Researcher: The target is the regulatory protein RecX from Sphingobacteriaceae.

Target sequence: MENSEKKTVKYDKKTALFKVEHYCAYQERAQQEVRNKLYEWGLRPDEVEENISELITTNYLNEERFAQAYVSGKFNIKKWGKIKIKQALKIKKVPEKMILKALNTIDYDDYLKAILVSAEKKSNLIKENDPYKRRNKLITHLMTKGFENNLIMEVLKDNDLY

Starting minibinder sequence: QLSPMLQRILARLAAKSDDLDIPEIIRQAEEIVEEEGLPPDEENYEDALEEAAFMLAKSPEDIEAVSAIFLQVEYEE

Predicted structure:
Amino acid sequence: MENSEKKTVKYDKKTALFKVEHYCAYQERAQQEVRNKLYEWGLRPDEVEENISELITTNYLNEERFAQAYVSGKFNIKKWGKIKIKQALKIKKVPEKMILKALNTIDYDDYLKAILVSAEKKSNLIKENDPYKRRNKLITHLMTKGFENNLIMEVLKDNDLY
Amino acid sequence: QLSPMLQRILARLAAKSDDLDIPEIIRQAEEIVEEEGLPPDEENYEDALEEAAFMLAKSPEDIEAVSAIFLQVEYEE
């Protein structure tokens, strides 16, 4: 009957620092994600901030690096638009200036091409026969991915995908 | 078939907007997965639920709430 005790595992400050270094090394982390993890492990607020300061000093934790990796991964792998990426980074408590800087690294022509590729892929999957319902499903899909409506409409119009 | 995460998403959608038809969102999501030939795994079903919720949203406020709820619950997991 050890499973419930594993849900309440607590660490002292030194052990938590060692564990959280591996947490950060595994994947880029938002500062708030690290803070939440340290609280989960039972650290006091002052201990949490001291460990965060140490992680920043040793470069295990870098919020700008996190934001850039997040934008790159979500855009290139998940094919998310900037609206959705920005929303997700705001939820992770990334400062808005860092979010905007990271989003601005997406090449504009690459962004329009991503809309087009996503639109073409979805269009081939839609089995609806009514032209208005097909177009609505296509636009809805692209908006769900977080692409801006004005850019969606321009790409669809310029490529006869309506 | 709904995971605890997806049940939480639907509950929050229902609580946030009375205009969102949860049973219809579910039906539309199932239709998306089936018609598009998607593997019926949790990721594809979650994406289909979000898309269905966007289809059925009746206001800009509903659209914004849908997106925020999906992202917030995912972050909490």

Modeller: All structures and binding changes here are computational predictions, not observations.

Researcher: The first round changes the binder's E to M at position 36. In helix 2, E36 rests against the target's K122 and L125 and forms a salt bridge with K122. What happens?

Modeller: The replacement is expected to hurt badly, and no reliable bound arrangement emerges. Methionine offers nonpolar contact but cannot pair with lysine's charge, so the lost salt bridge is the likely cause.

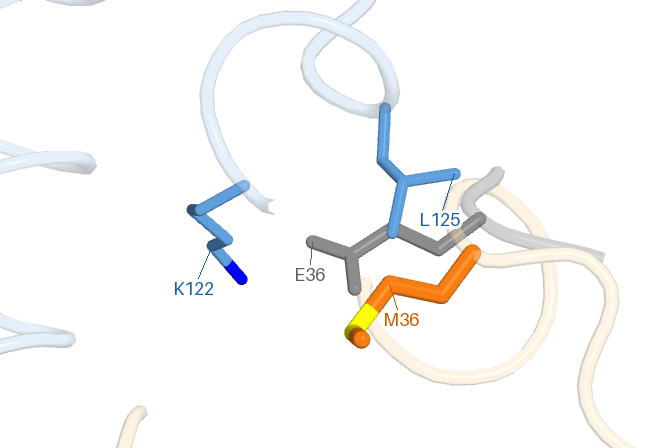
E to M at position 36, overlaid on the parent's pose near target K122 and L125, with the old side chain gray, the new one orange and target residues blue. Here and below, any dashes link polar atoms that lie close in one sampled model; a bond that most other predictions lack is treated as absent in the text.

Researcher: What about Q to M at position 1, E to M at position 50 and V to I at position 66? Only E50, in helix 3, has steady partners, pairing with target K84 and touching T144.

Modeller: Together they are expected to hurt severely. The binder's placement becomes uncertain. Losing the K84 pairing is a plausible contributor, though this round cannot separate the three replacements.

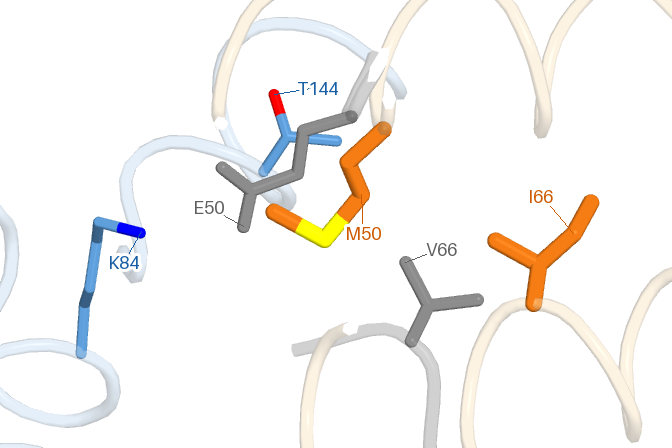
E to M at position 50 and V to I at position 66, with target K84 and T144.

Researcher: And E to Q at position 51? This helix 3 glutamate forms a salt bridge with target K122, and both touches and hydrogen-bonds to H141.

Modeller: That is expected to hurt greatly, leaving no dependable complex. Glutamine keeps roughly the same size and can still hydrogen-bond, which suggests that the negative charge is what matters.

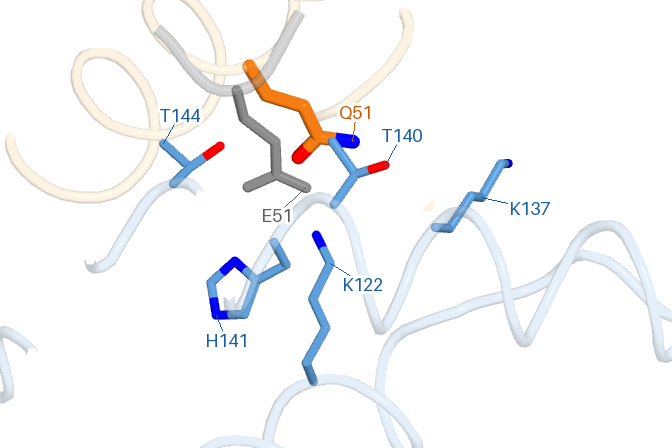
E to Q at position 51, with target K122, K137, T140, H141 and T144.

Researcher: Next come E to P at position 36, E to P at position 51 and Y to N at position 75. Both glutamates pair with target K122, while Y75, in helix 4, hydrogen-bonds to target N36 and lies against I91 and K92.

Modeller: The combination is expected to hurt badly, and the binder finds no clear seat. Both bridges to K122 are removed and proline tends to disrupt helices, but each replacement's share is unknown.

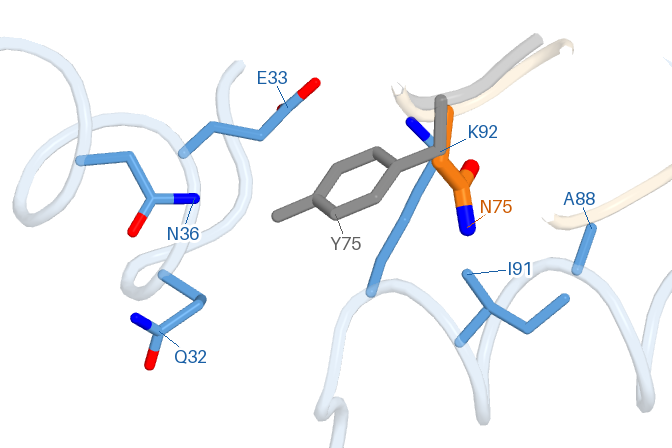
Y to N at position 75, overlaid on the parent's pose, with target residues including N36, I91 and K92.

Researcher: What does L to N at position 6 do? L6 sits in helix 1 and has no lasting target contact.

Modeller: It is expected to hurt a great deal. N6 also stays off the target. Elsewhere, binder E35 gains contact with target K127, and binder E74 gains a hydrogen bond to target Y70 and a salt bridge to target K74. Those gains don't explain the result; perhaps leucine supports the binder's own fold.

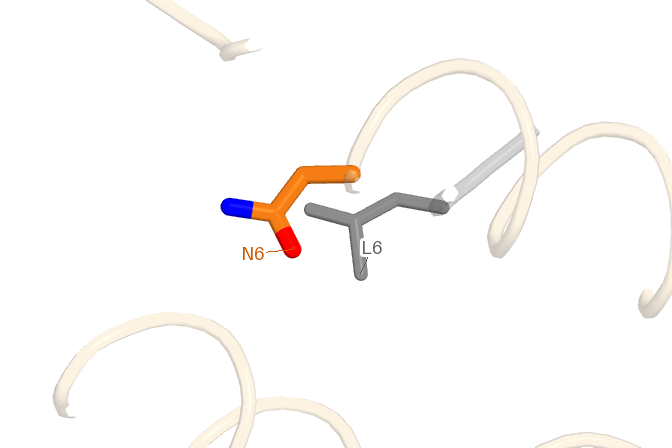
L to N at position 6, with no target residue close enough to draw.

Researcher: How about E to P at position 64, a helix 4 residue that only grazes target Q87?

Modeller: Proline is expected to hurt severely, although its backbone makes a hydrogen bond to Q87. The contacts don't account for this, but the rigid ring may distort the helix.

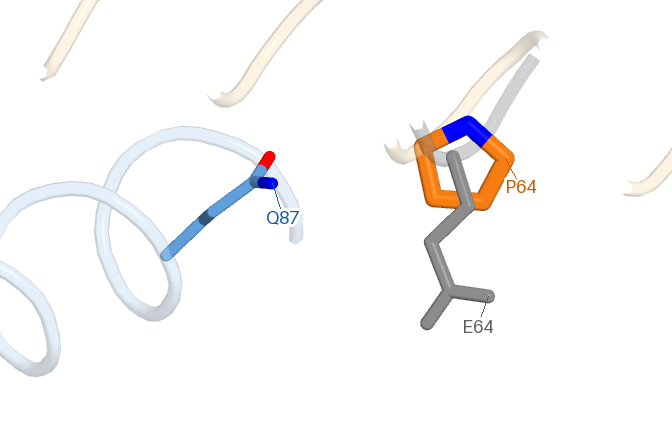
E to P at position 64, beside target Q87.

Researcher: Then E to G at position 35, where the helix 2 glutamate forms a salt bridge with target K137?

Modeller: This is expected to hurt greatly, with no trustworthy placement on the target. Glycine removes the charge and makes a helix more flexible, and either could be responsible.

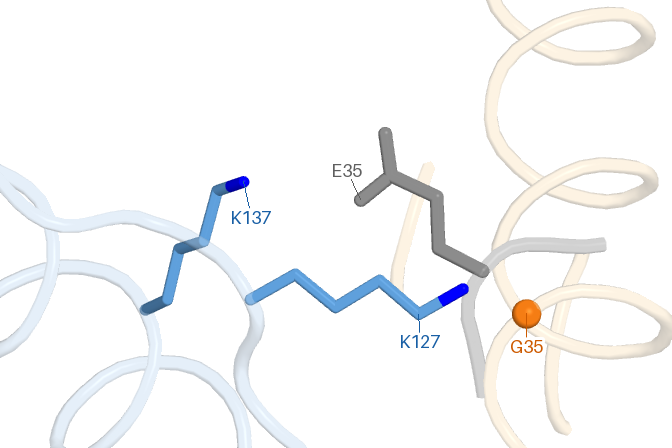
E to G at position 35, with target K127 and K137.

Researcher: What of E to S at position 64, again at the light contact with target Q87?

Modeller: Serine is expected to hurt, though less than proline. It still brushes Q87, so the contacts reveal little. Both replacements favor helices less than glutamate does, which could explain the two results.

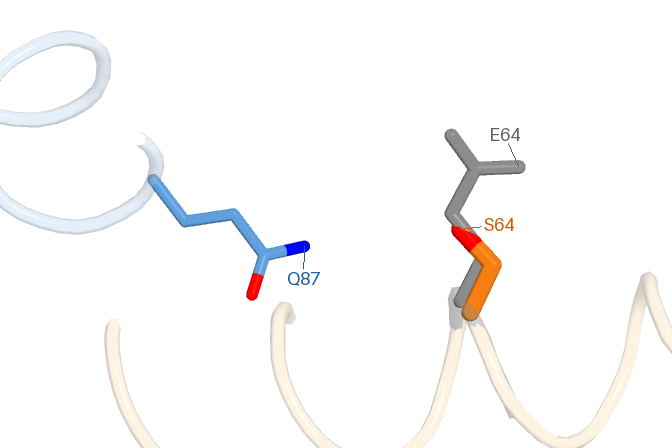
E to S at position 64, beside target Q87.

Researcher: The next round is E to Y at position 50, replacing the glutamate that pairs with target K84 and touches T144.

Modeller: It is expected to hurt badly. Y50 keeps the T144 contact, but the binder shifts. Its E43 and D47 gain salt bridges to target K74 and K84 respectively, and its F54 meets target T140. Meanwhile binder S67 loses its hydrogen bond to target Q87, and binder L71 leaves target W80 and K84. The new pairings apparently cannot make up for the lost bridge and disturbed packing.

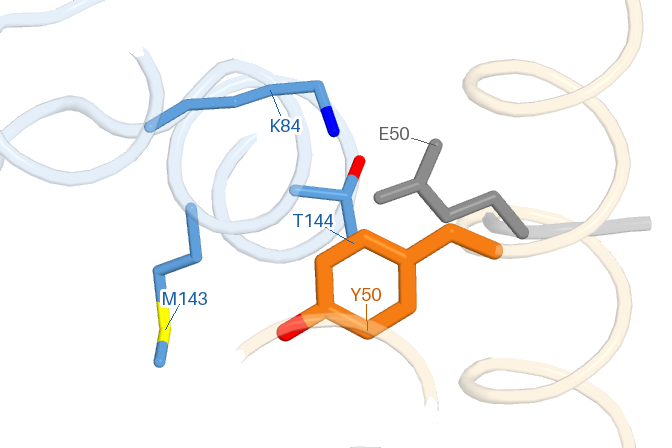
E to Y at position 50, with target K84, M143 and T144.

Researcher: And I to K at position 63? That helix 4 isoleucine makes no consistent target contact.

Modeller: This replacement is expected to help greatly, and the variant becomes the parent sequence. K63 has no steady partner either, and binder S67 loses its hydrogen bond to target Q87, so the contacts don't explain the gain. Lysine may suit this part of the binder's own structure better.

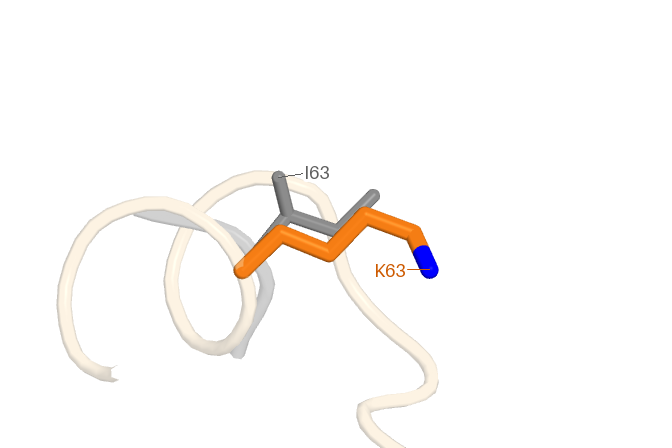
I to K at position 63, with no target residue close enough to draw.

Researcher: What about Y to D at position 75? In this parent, Y75 lies against target E33, I91 and K92 and hydrogen-bonds to N36.

Modeller: It is expected to make little difference, so the parent keeps tyrosine. D75 forms a salt bridge with target K92, which may offset the loss of the tyrosine's contacts.

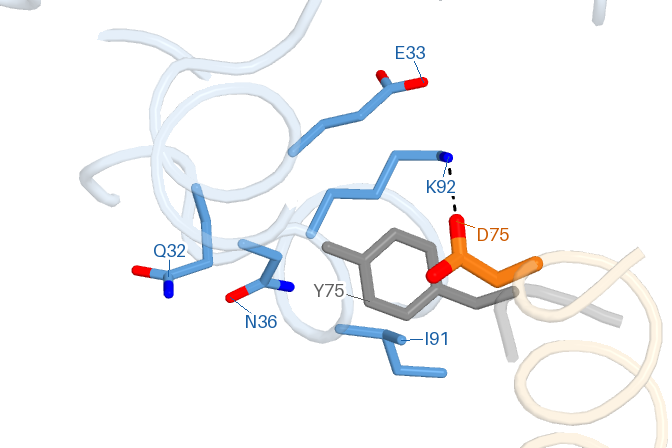
Y to D at position 75, with target Q32, E33, N36, I91 and K92.

Researcher: Now take E to A at position 36, E to R at position 64 and L to Q at position 71. E36 pairs with target K122, and the backbone of E64 now hydrogen-bonds to target Q87. L71, in helix 4, nestles among target W80, K84, Q87, A88 and I91.

Modeller: These are expected to hurt severely, and the complex becomes ill-defined. A lost salt bridge and a polar amide in a largely nonpolar pocket are both plausible causes, but neither is isolated.

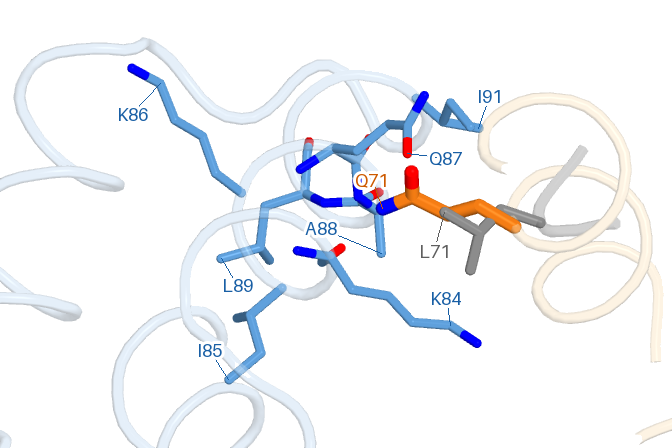
L to Q at position 71, overlaid on the parent's pose, with target residues including K84, Q87, A88 and I91.

Researcher: How does E to Y at position 36 fare, given the glutamate's bridge to target K122 and contact with L125?

Modeller: Tyrosine is expected to hurt. It still rests against both residues, but without the salt bridge. As with methionine here, nonpolar contact seems an inadequate substitute for charge.

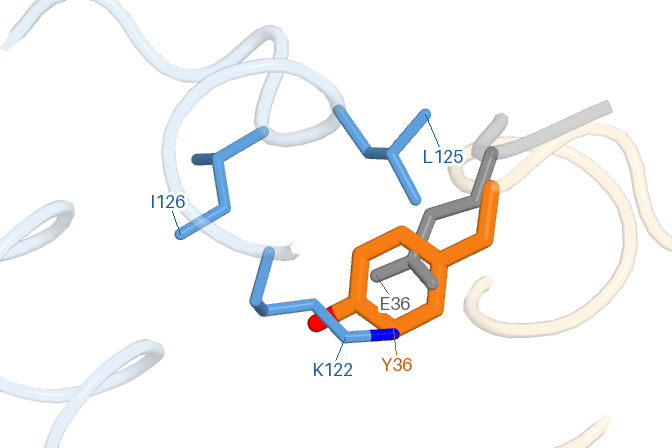
E to Y at position 36, with target K122, L125 and I126.

Researcher: Next are E to M at position 43, E to T at position 50 and A to Q at position 68. The two helix 3 glutamates pair with target K78 and K84 respectively, while A68, in helix 4, just brushes target Q87 and I91.

Modeller: The set is expected to hurt greatly, with no convincing way to dock. Removing two salt bridges may be enough, although the larger residue at 68 could also crowd the interface.

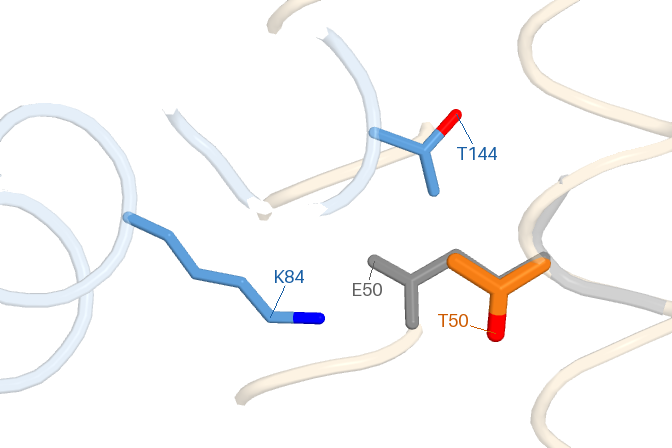
E to T at position 50, overlaid on the parent's pose, with target K84 and T144.

Researcher: What about D to P at position 18, L to Q at position 56 and D to L at position 62? They sit in a loop, helix 3 and helix 4 respectively, and none steadily touches the target.

Modeller: Together they are expected to help, and all three enter the parent sequence. The new residues also stay off the target, but binder K63 now leans on target M143, and binder S67 regains its hydrogen bond to target Q87. Helix 4 may be better seated, though no single replacement can take the credit.

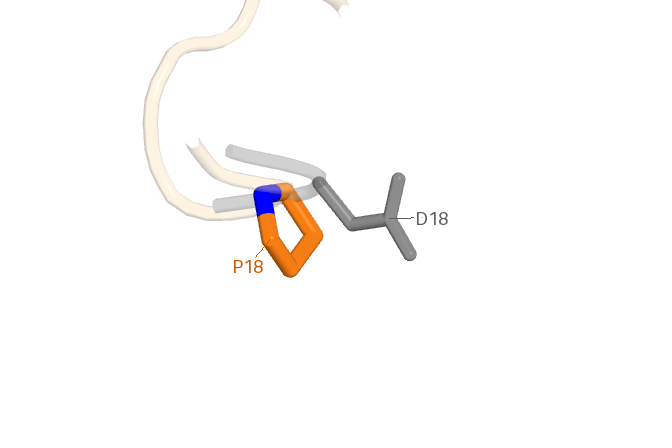
D to P at position 18, with no target residue close enough to draw.

Researcher: And E to M at position 50 on its own? E50 still pairs with target K84 and touches T144.

Modeller: That is expected to hurt. Methionine preserves the T144 contact but loses the salt bridge, as tyrosine does, which again points to the value of the charge.

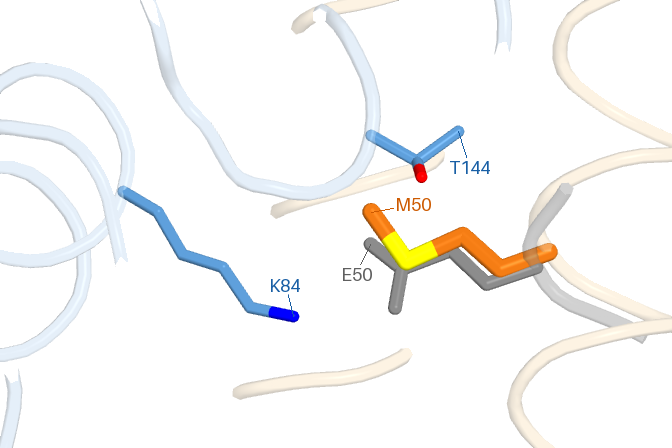
E to M at position 50, with target K84 and T144.

Researcher: Consider K to L at position 63, A to S at position 68 and Q to M at position 72, all in helix 4. K63 leans on target M143, A68 grazes target Q87 and I91, and Q72 rests on target I91.

Modeller: This round is expected to hurt badly. L63 only skims M143, while S68 and M72 keep much the same contacts as before. Such small changes don't explain the size of the loss. It fits the earlier preference for lysine over a nonpolar residue at 63, but the other replacements may contribute.

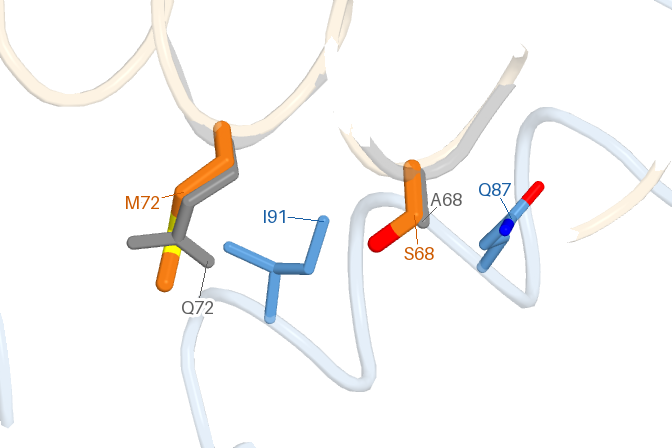
A to S at position 68 and Q to M at position 72, with target Q87 and I91.

Researcher: What does A to E at position 15 do? A15 is in helix 1, with no regular target partner.

Modeller: Binding is expected to stay about the same, and the parent sequence keeps alanine. E15 makes no steady target contact either, which probably explains the tolerance.

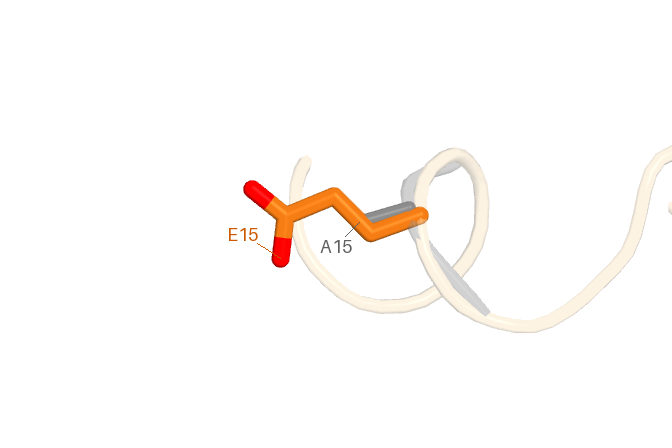
A to E at position 15, with no target residue close enough to draw.

Researcher: Which design is best overall?

Modeller: It carries I to K at position 63, D to P at position 18, L to Q at position 56 and D to L at position 62. Relative to the start, these are expected to help greatly, and the interface is confidently predicted.

Final sequence: QLSPMLQRILARLAAKSPDLDIPEIIRQAEEIVEEEGLPPDEENYEDALEEAAFMQAKSPELKEAVSAIFLQVEYEE

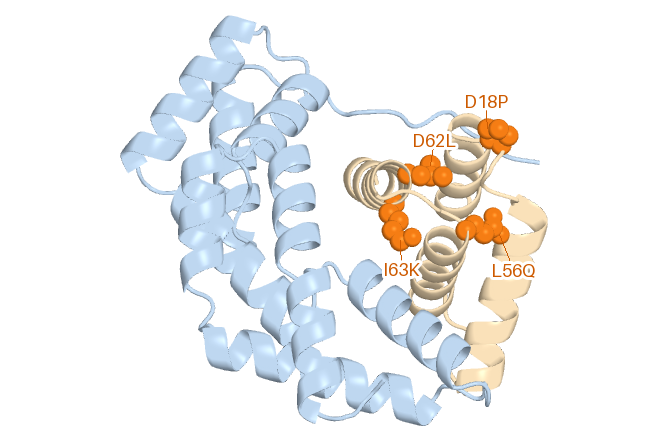
The whole final complex, with the target pale blue, the binder pale orange and side chains that differ from the start as orange spheres.

Researcher: So what does this target want from a binder?

Modeller: The predictions favor acidic side chains facing its lysines: binder E36 and E51 at target K122, and binder E50 at target K84. Every uncharged replacement made singly at those positions is expected to hurt. Binder E43 pairs with target K78, though its contribution is never isolated. Glutamate is also favored over glycine at binder position 35, which ends up against target K127 instead of bridging to K137.

Nonpolar packing complements those charges, with binder L71 in the pocket around target W80, A88 and I91, and binder F54 on target M143 and T144, although neither is changed alone. Binder S67 and the backbone of binder E64 hydrogen-bond to target Q87. Binder position 63 favors lysine over isoleucine, while position 75 accepts tyrosine or aspartate beside target K92.

The predictions argue against neutralizing the paired glutamates, putting proline or glycine at the helical contact positions tried, or replacing binder L6 with asparagine. They favor keeping the charged and nonpolar contacts intact and seeking gains at positions that begin without steady target contact.